Refining a Minibinder Against a Halobacterial SWIM-Type Protein

The starting design was an 82-residue minibinder that laid its second and third helices against a SWIM-type domain-containing protein from Halobacteria. All structures and binding changes described here were computed, and none was checked by experiment.

Target sequence: MPSVTPLDFAAKRDSESASWTRADPEAALIERLSWDTWLVTLPDSDDVHEVSLHRDHGALNGECKVRETGEQCPARKYRDADEPCAHLCTIRKALVFNDEADDGTTIEVFERDDVEVAAADAHIEDAMADGGVRQ

Starting design: SEELRAGMRRLIAMERRAIALFRSGRADEARRMRPEIRRGAPYYLRVARDSKDPEIKALYLQVMRELMALKAAEREARKRAQ

Backbone model:
């Protein structure tokens, strides 16, 4: 489902906002639920967030909510609609920077369904980023 | 079930062992444990995540915390090798 307002990750990166700089996909736990939805747990937090992110007509649309309660991510609650939280930034980075494997280190994404993982993961490298398959 | 709890505790023990190996400079030994840990972690994350059983929820959180600590320990070991 597309969000109402496109997310502006470039603004957060360029301003070196905390939401961008705290976003470290190597340190986070990321578990894929579906084609455009993940669970993200950041260091120093027990809260699991459900994050959706996809590209629709060039725009990056997404949501972040606390998995257990379904409530909007607190980091977004009092911010402009185009401001991604650290959880969204983590997914953005994970999808964009997935091919840095010069020393064999990769960002680990745990799949929800092992059968789907076995069928898909060998052939969907950077194509998973931003729903690239749909573009 | 008791098999699930025992399996989760074994995974936690493997995670802690690998962390100790990274922190003591025995990174190659820790890396050799990684395939087994990676094979087990998705199972426990999937089956325990939404459990209503307090013991299973606590074990799930422990698996998650140790896995994140393991990732941090590996990262630190990598930096020291540079």
């Amino acid at each position: 489902m597309p969000s109402v307002t496109p997310l502006d990750f470039a603004a957060k990166r360029d301003s070196e906002s905390a939401s961008w700089t705290r976003a470290d996909p190597e340190a986070a736990l990321i578990e894929r639920l579906s084609w455009d939805t993940w669970l993200v747990t950041l260091p120093d937090s027990d809260d699991v967030h459900e994050v959706s992110l996809h590209r629709d007509h060039g725009a990056l649309n997404g949501e972040c909510k606390v998995r257990e309660t379904g409530e909007q991510c607190p980091a977004r609650k009092y911010r402009d609609a185009d401001e991604p939280c650290a959880h969204l930034c983590t997914i953005r980075k994970a999808l964009v920077f997935n091919d840095e494997a010069d020393d064999g280190t990769t960002i680990e994404v745990f799949e929800r369904d092992d059968v789907e993982v076995a069928a898909a993961d060998a052939h969907i490298e950077d194509a998973m980023a931003d729903g690239g398959v749909r573009q | 079930s008791e098999e699930l709890r025992a399996g989760m505790r074994r995974l936690i023990a493997m995670e802690r062992r690998a962390i100790a190996l990274f922190r003591s400079g025995r990174a190659d030994e820790a890396r050799r444990m990684r395939p087994e840990i990676r094979r087990g972690a998705p199972y426990y994350l999937r089956v325990a995540r939404d459990s209503k059983d307090p013991e299973i929820k606590a074990l799930y959180l422990q698996v998650m915390r140790e896995l994140m600590a393991l990732k941090a320990a590996e990262r630190e070991a990598r930096k020291r090798a540079q």

On binder helix 3, Met64, Leu67 and Met68 covered a patch formed by the target's strand residues Leu29 and Thr41 and its loop residue Phe110. Farther along, the binder's Lys71, Arg75 and Arg78 met the acidic target loop carrying Asp24 and Glu26. From helix 2, Arg38 and Arg49 formed salt bridges with target Glu108 and Glu31, respectively. Each new design swapped binder residues in the parent, meaning the best design so far.

The first design combined L45F, R65M and R78K and was predicted to bind much more weakly. In the parent, Leu45 had only grazed target Glu31, but Arg65 had paired with target Asp46, and Arg78 with target Glu26 while also hydrogen bonding to target Thr105. Methionine has no charge and lysine offers fewer hydrogen bonds, so these polar links may have suffered, although the design could not be placed reliably on the target.

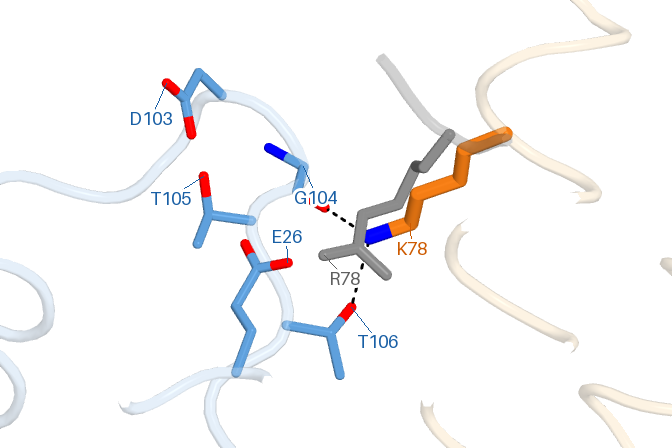
R78K near target Glu26 and Thr105, with the old side chain in gray, the new one in orange and target residues in blue. Throughout, dashed lines are the polar contacts of just the one model drawn; the text counts only contacts that most of the models share.

With R75K and R78I, the modelled interaction got weaker. Both arginines had formed salt bridges to target Glu26, and Arg75 had also reached target Asp24. No dependable pose emerged, but one lysine was probably a poor substitute for two arginines beside this acidic loop.

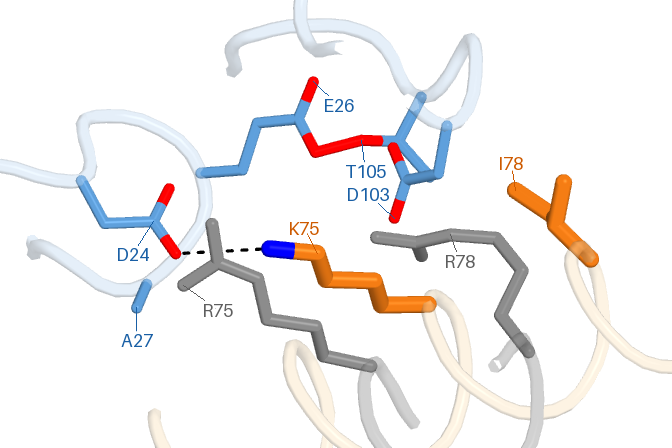
R75K and R78I beside target Asp24, Glu26 and Thr105.

The pair A41Q and P42A was computed to be unfavorable. Binder Pro42 had rested on target Phe110, which Ala41 touched lightly. The longer glutamine may have crowded the ring, but the new arrangement was too uncertain to show this.

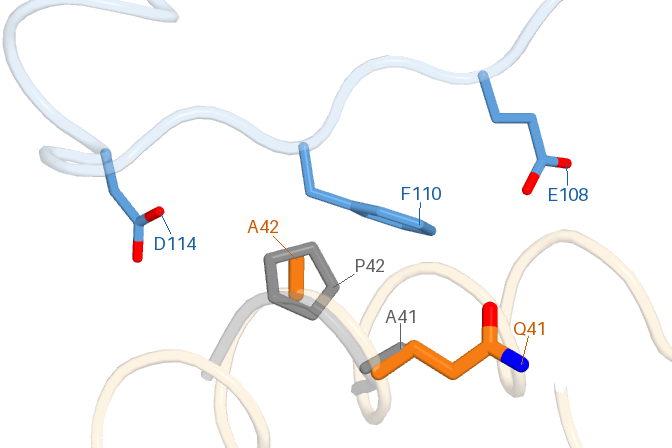
P42A and A41Q, overlaid on the parent's pose, near target Phe110.

A design carrying R38N, R46K and K71R was predicted to bind more weakly. Arg38 had paired with target Glu108, Arg46 had brushed target Arg112, and Lys71 had donated a hydrogen bond to the backbone of target Glu26. The new contacts were unresolved, but a short, neutral asparagine could not have kept the salt bridge, which offers one explanation.

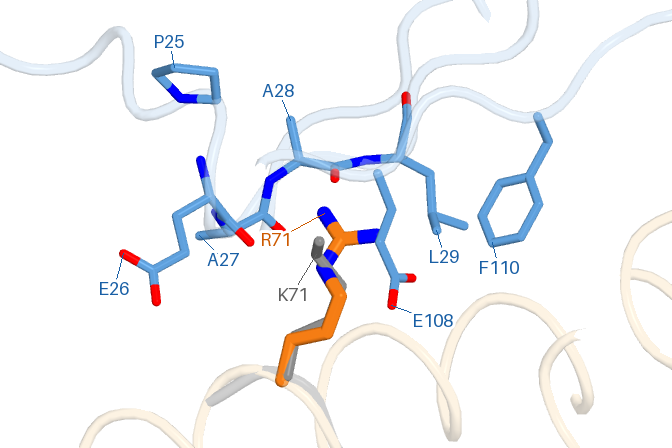
K71R, overlaid on the parent's pose, with target Glu26, Ala27, Ala28 and Glu108.

The swaps R38T, L61F and M68Y made the modelled interaction far weaker. Threonine removed the charge facing target Glu108, while aromatic rings replaced Leu61, which had lain against target Asp46, and Met68, which had covered target Leu29 and Thr41. Without a trustworthy pose, the effects of lost charge and added bulk could not be separated.

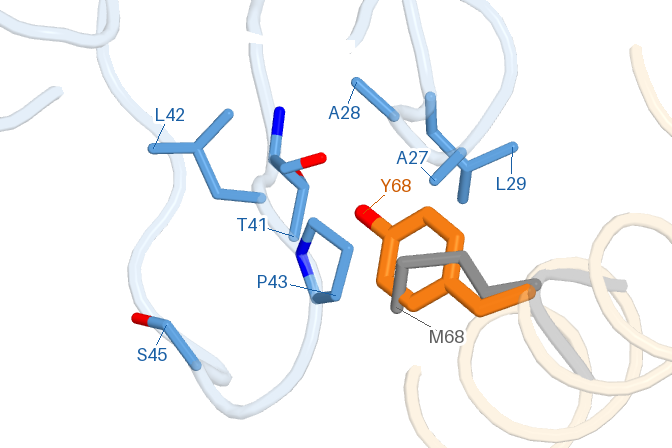
M68Y, overlaid on the parent's pose, near target Leu29, Thr41 and Pro43.

The single swap P42G was computed to be favorable, and this design became the parent. Glycine made less contact with target Phe110 than proline had, while binder Met64 gained a contact with target Val48. Proline restricts the backbone and lacks the amide hydrogen used in helical hydrogen bonding, so its removal may have let the helices settle into a better fit.

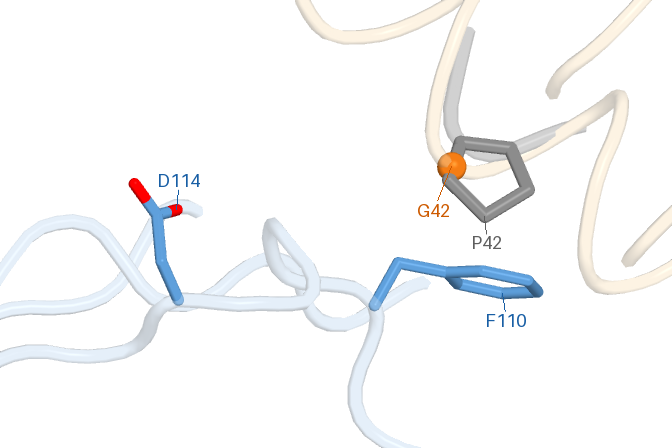
P42G beside target Phe110 and Asp114.

Introducing R46K, R65W and R75W gave a design predicted to bind far more weakly. Arg65 had bonded to target Asp46 and the backbone of target Ser45, and Arg75 to target Asp24 and Glu26. Bulky, neutral tryptophans cannot replace such salt bridges, and lysine at 46 retained a positive charge where arginine had lain against target Arg112. The lost charges were a likely cause, though the binding mode was uncertain.

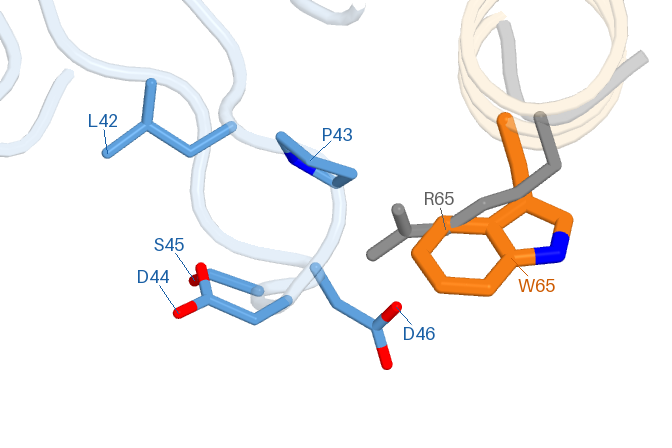
R65W near target Asp44, Ser45 and Asp46.

The combination of L67F, R75K and R78S was computed to be strongly unfavorable. Leu67 had fitted against target Leu29 and Phe110, and both arginines had paired with target Glu26. No reliable complex was obtained; crowding by the new ring and a poorer hold on the acidic loop were both plausible.

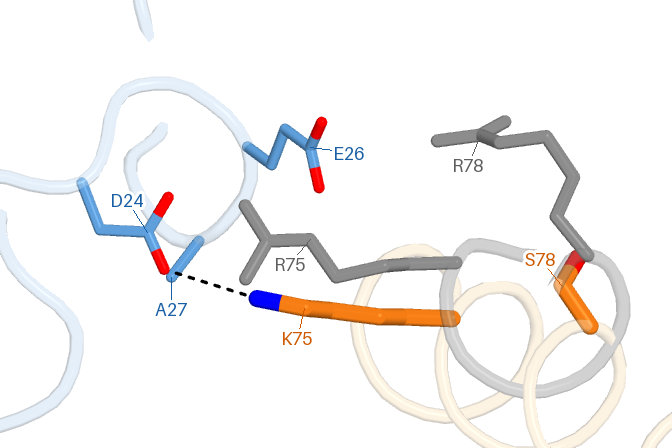
R75K and R78S with target Asp24, Glu26 and Ala27.

After L61V and R75N, the modelled interaction got weaker. Val61 lost leucine's contact with target Asp46, and Asn75 merely grazed target Glu26, where arginine had bridged both acids of that loop. The binder shifted, with Lys71 gaining a hydrogen bond to the backbone of target Ala28 and Arg38 no longer resting against target Glu108. This suggested that Arg75 helped to hold the binder in position.

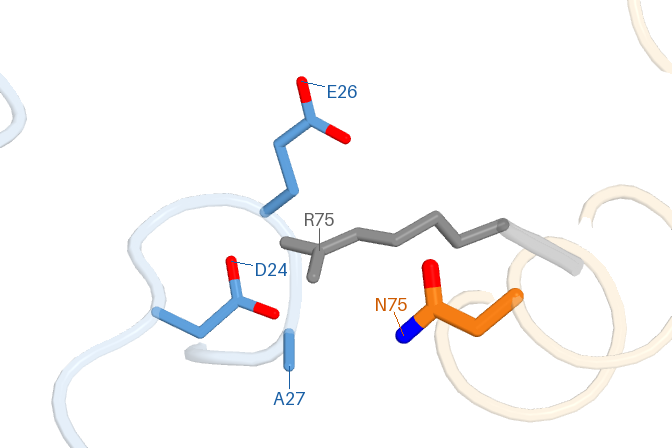
R75N beside target Asp24, Glu26 and Ala27.

The design with R38W and K71A was predicted to bind much more weakly. In the parent, Arg38 had made both a salt bridge to target Glu108 and a hydrogen bond to the backbone of target Val109, whereas Lys71 made only glancing contacts. That cast more suspicion on R38W, but the design had no clear pose and neither swap was tried alone.

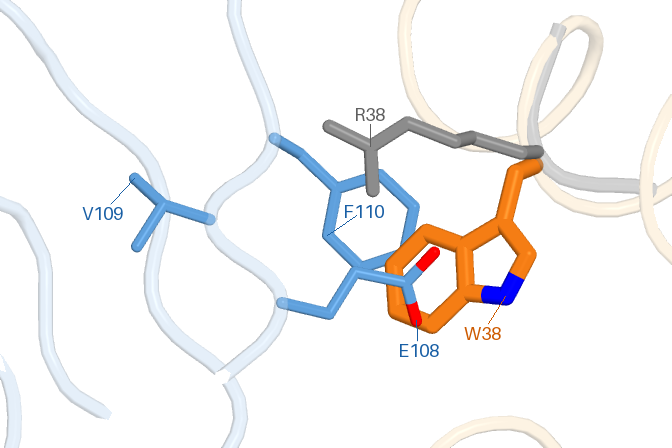
R38W, overlaid on the parent's pose, with target Glu108, Val109 and Phe110.

With A41S and R46S, the modelled interaction got stronger, and both swaps were carried forward. Ser41 lay against target Phe110 much as alanine had. Arg46 had pressed its positive charge close to target Arg112, whereas the small, neutral Ser46 only skimmed that residue and target Glu31. Relief of repulsion was the likeliest reason, and it would not have been available to the earlier designs with lysine at 46.

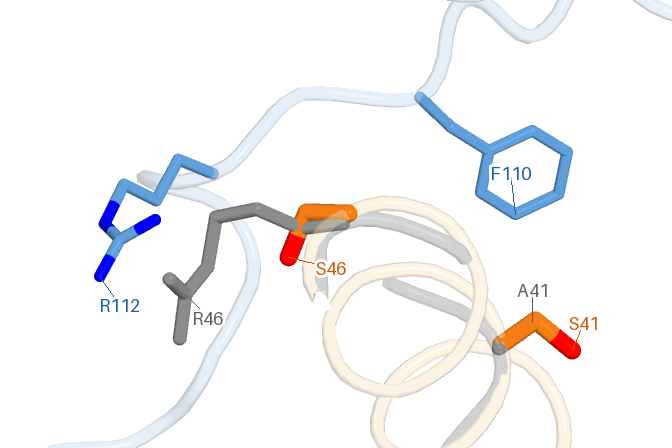
R46S and A41S near target Arg112 and Phe110, with the old binder overlaid on the new pose.

The swaps L61K and M68F were together computed to be favorable, giving a new parent. Phe68 kept methionine's contacts with target Leu29 and Thr41 and extended to target Ala28, Leu42 and Pro43. Lys61 made no lasting contact, and the leucine it replaced had by then scarcely reached target Asp46. The flat ring probably helped by covering more of this largely nonpolar patch, although a contribution from L61K could not be excluded.

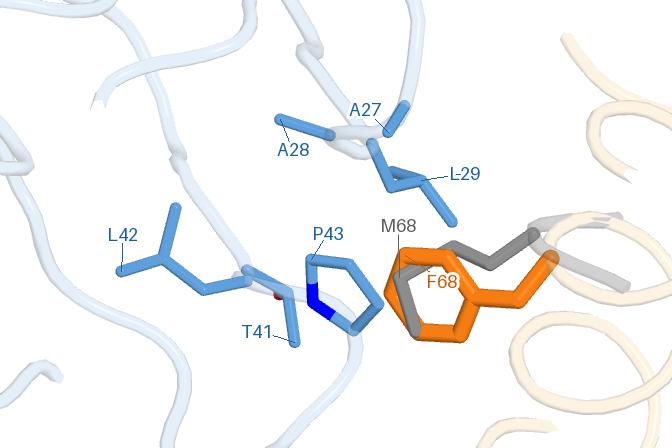
M68F with target Ala28, Leu29, Thr41, Leu42 and Pro43.

Made alone, D50E gave a design predicted to bind more weakly. Either acid at this binder loop position formed a salt bridge with target Arg67. Elsewhere in the binder, Tyr60 lost a hydrogen bond to target Glu31, Met64 lost touch with target Val48, and Arg49 traded target Leu33 for target Leu39. The longer side chain may have kept its ion pair at the expense of the surrounding fit.

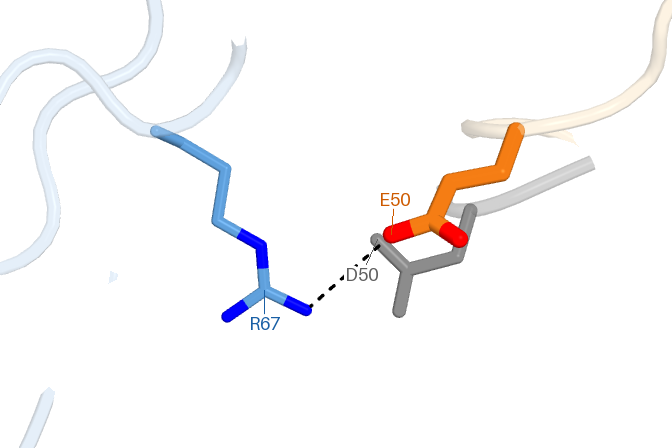
D50E beside target Arg67.

When G40L, D50E and V63I were made together, the modelled interaction got stronger, and all three passed into the parent. Leu40 reached Ile124 on a target helix, where glycine had made no stable contact. Position 63 stayed off the interface, and Glu50 kept the bridge to target Arg67, with binder Tyr60 again losing its hydrogen bond. Since D50E alone had been unfavorable, the new hydrophobic contact was the most evident source of the gain, though replacing glycine may also have steadied helix 2, and Ile63 may have acted within the binder.

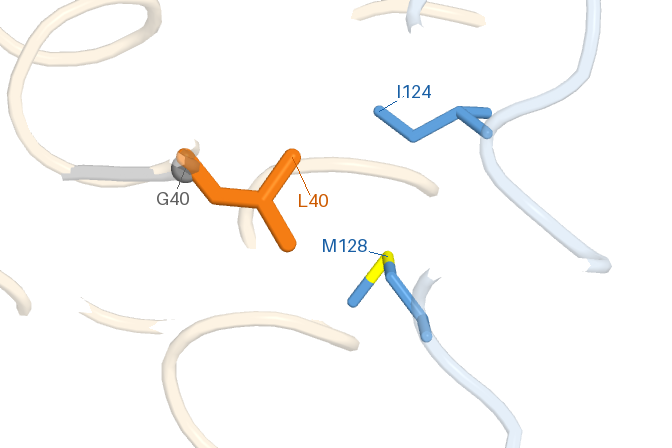
G40L near target Ile124 and Met128, with the old binder overlaid on the new pose.

The pair R10H and R75H was computed to be unfavorable. Arg10, on binder helix 1, had paired with target Glu125, and Arg75 with target Asp24 and Glu26. Neither histidine held a contact, and the binder moved. Histidine is shorter than arginine and mostly uncharged at neutral pH, which probably made it a poor partner for these acids.

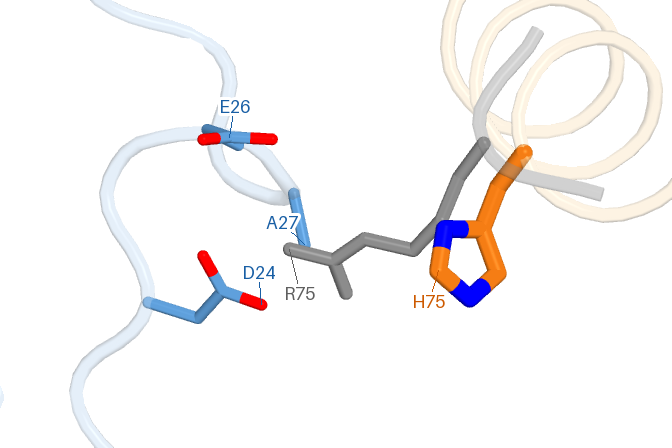
R75H near target Asp24, Glu26 and Ala27.

The swaps R38F and K71S left the modelled interaction much weaker. Arg38 had lain against target Glu108 and Phe110. Lys71 had by now become well engaged, bonding to the backbone of target Glu26 and Ala28, and both binder residues formed salt bridges with target Glu108. The new pose was indeterminate, but neutral side chains presumably left that acid without these partners.

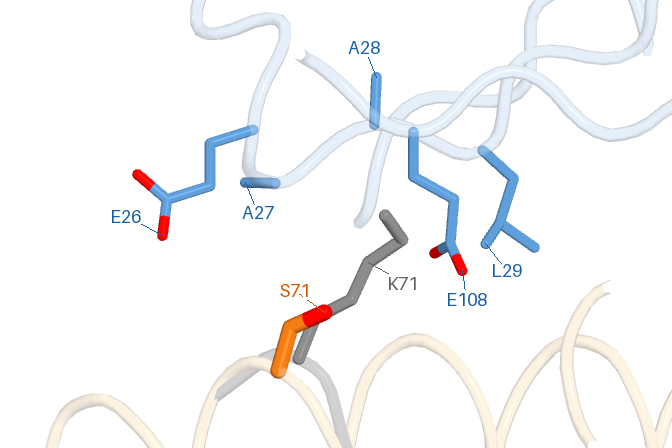
K71S, overlaid on the parent's pose, with target Glu26, Ala28 and Glu108.

On its own, R39F was computed to be strongly unfavorable. Arg39 had lightly touched target Glu116 and Val117, whereas Phe39 settled on target Ala118 and the binder changed position. Binder Arg38 and Leu45 gained contacts with target Val109 and Leu29, respectively, while binder Ser46 and Lys71 lost their packing against target Arg112 and Leu29. These exchanges did not explain so large an effect, although removing a positive charge near an acidic target helix may have mattered.

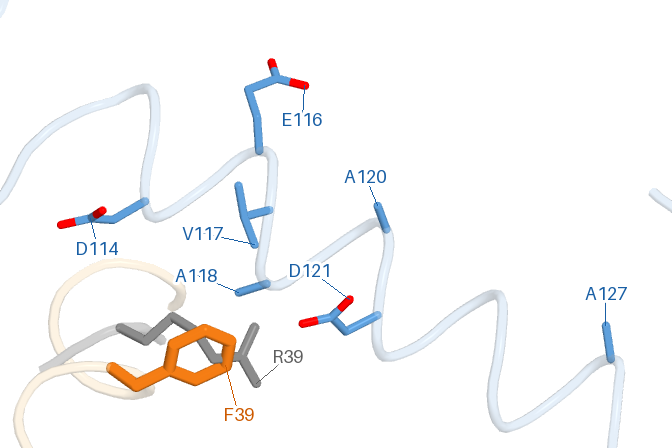
R39F near target Glu116, Val117, Ala118 and Asp121.

A design combining M33F, R34Y and R38E was predicted to bind far more weakly. Met33 had no persistent target contact, but Arg34 and Arg38 had both paired with target Glu108. The complex could not be modelled with confidence; removing one charge and reversing the other probably turned attraction into repulsion.

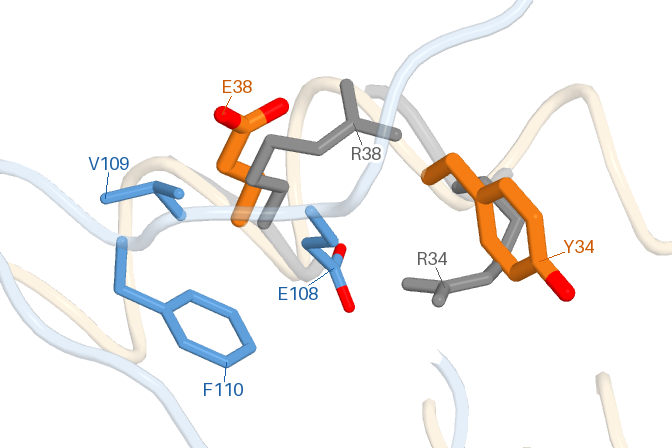
R38E and R34Y, overlaid on the parent's pose, near target Glu108, Val109 and Phe110.

The best design overall was therefore the one produced by G40L, D50E and V63I, which also inherited P42G, A41S, R46S, L61K and M68F. Its interface was modelled with confidence, and it was predicted to bind far more tightly than the starting design.

Final design: SEELRAGMRRLIAMERRAIALFRSGRADEARRMRPEIRRLSGYYLSVARESKDPEIKALYKQIMRELFALKAAEREARKRAQ

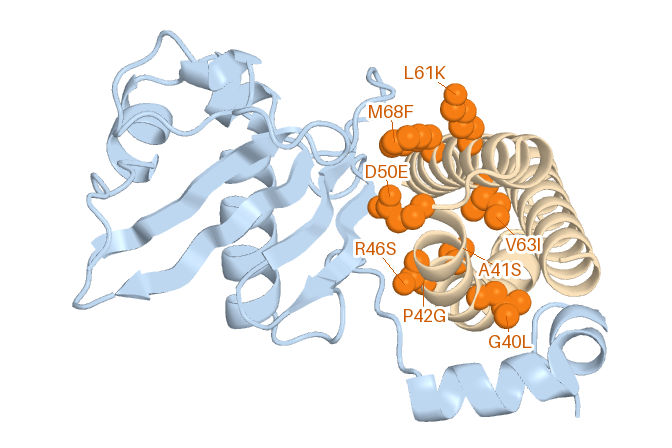
The whole final complex, with the target in pale blue, the binder in pale orange and side chains that differ from the start as orange spheres.

For this target, the predictions favored a nonpolar center flanked by long, positively charged side chains. Binder Met64, Leu67 and Phe68 covered the patch around target Leu29, Thr41 and Phe110, and binder Leu40 added a hydrophobic contact with target Ile124. Among the binder's basic residues, Arg34, Arg38 and Lys71 converged on target Glu108, Arg75 and Arg78 held the target loop at Glu26, Arg10 met target Glu125, and Arg49 met target Glu31. Opposite the target's own arginines, the favored design placed a small neutral residue at binder position 46 and an acid at 50. It also kept positions 41 and 42 small, with glycine preferred to proline at 42.

The predictions disfavored phenylalanine in place of binder Arg39, as well as every design that replaced binder Arg38, Lys71, Arg75 or Arg78, even with another basic residue. Those four were only changed alongside other swaps, so their individual worth remained an inference. The pattern favored preserving their salt bridges, avoiding positive charge against target Arg112, and extending nonpolar contact from positions such as 40 and 68, where no charge had to be given up.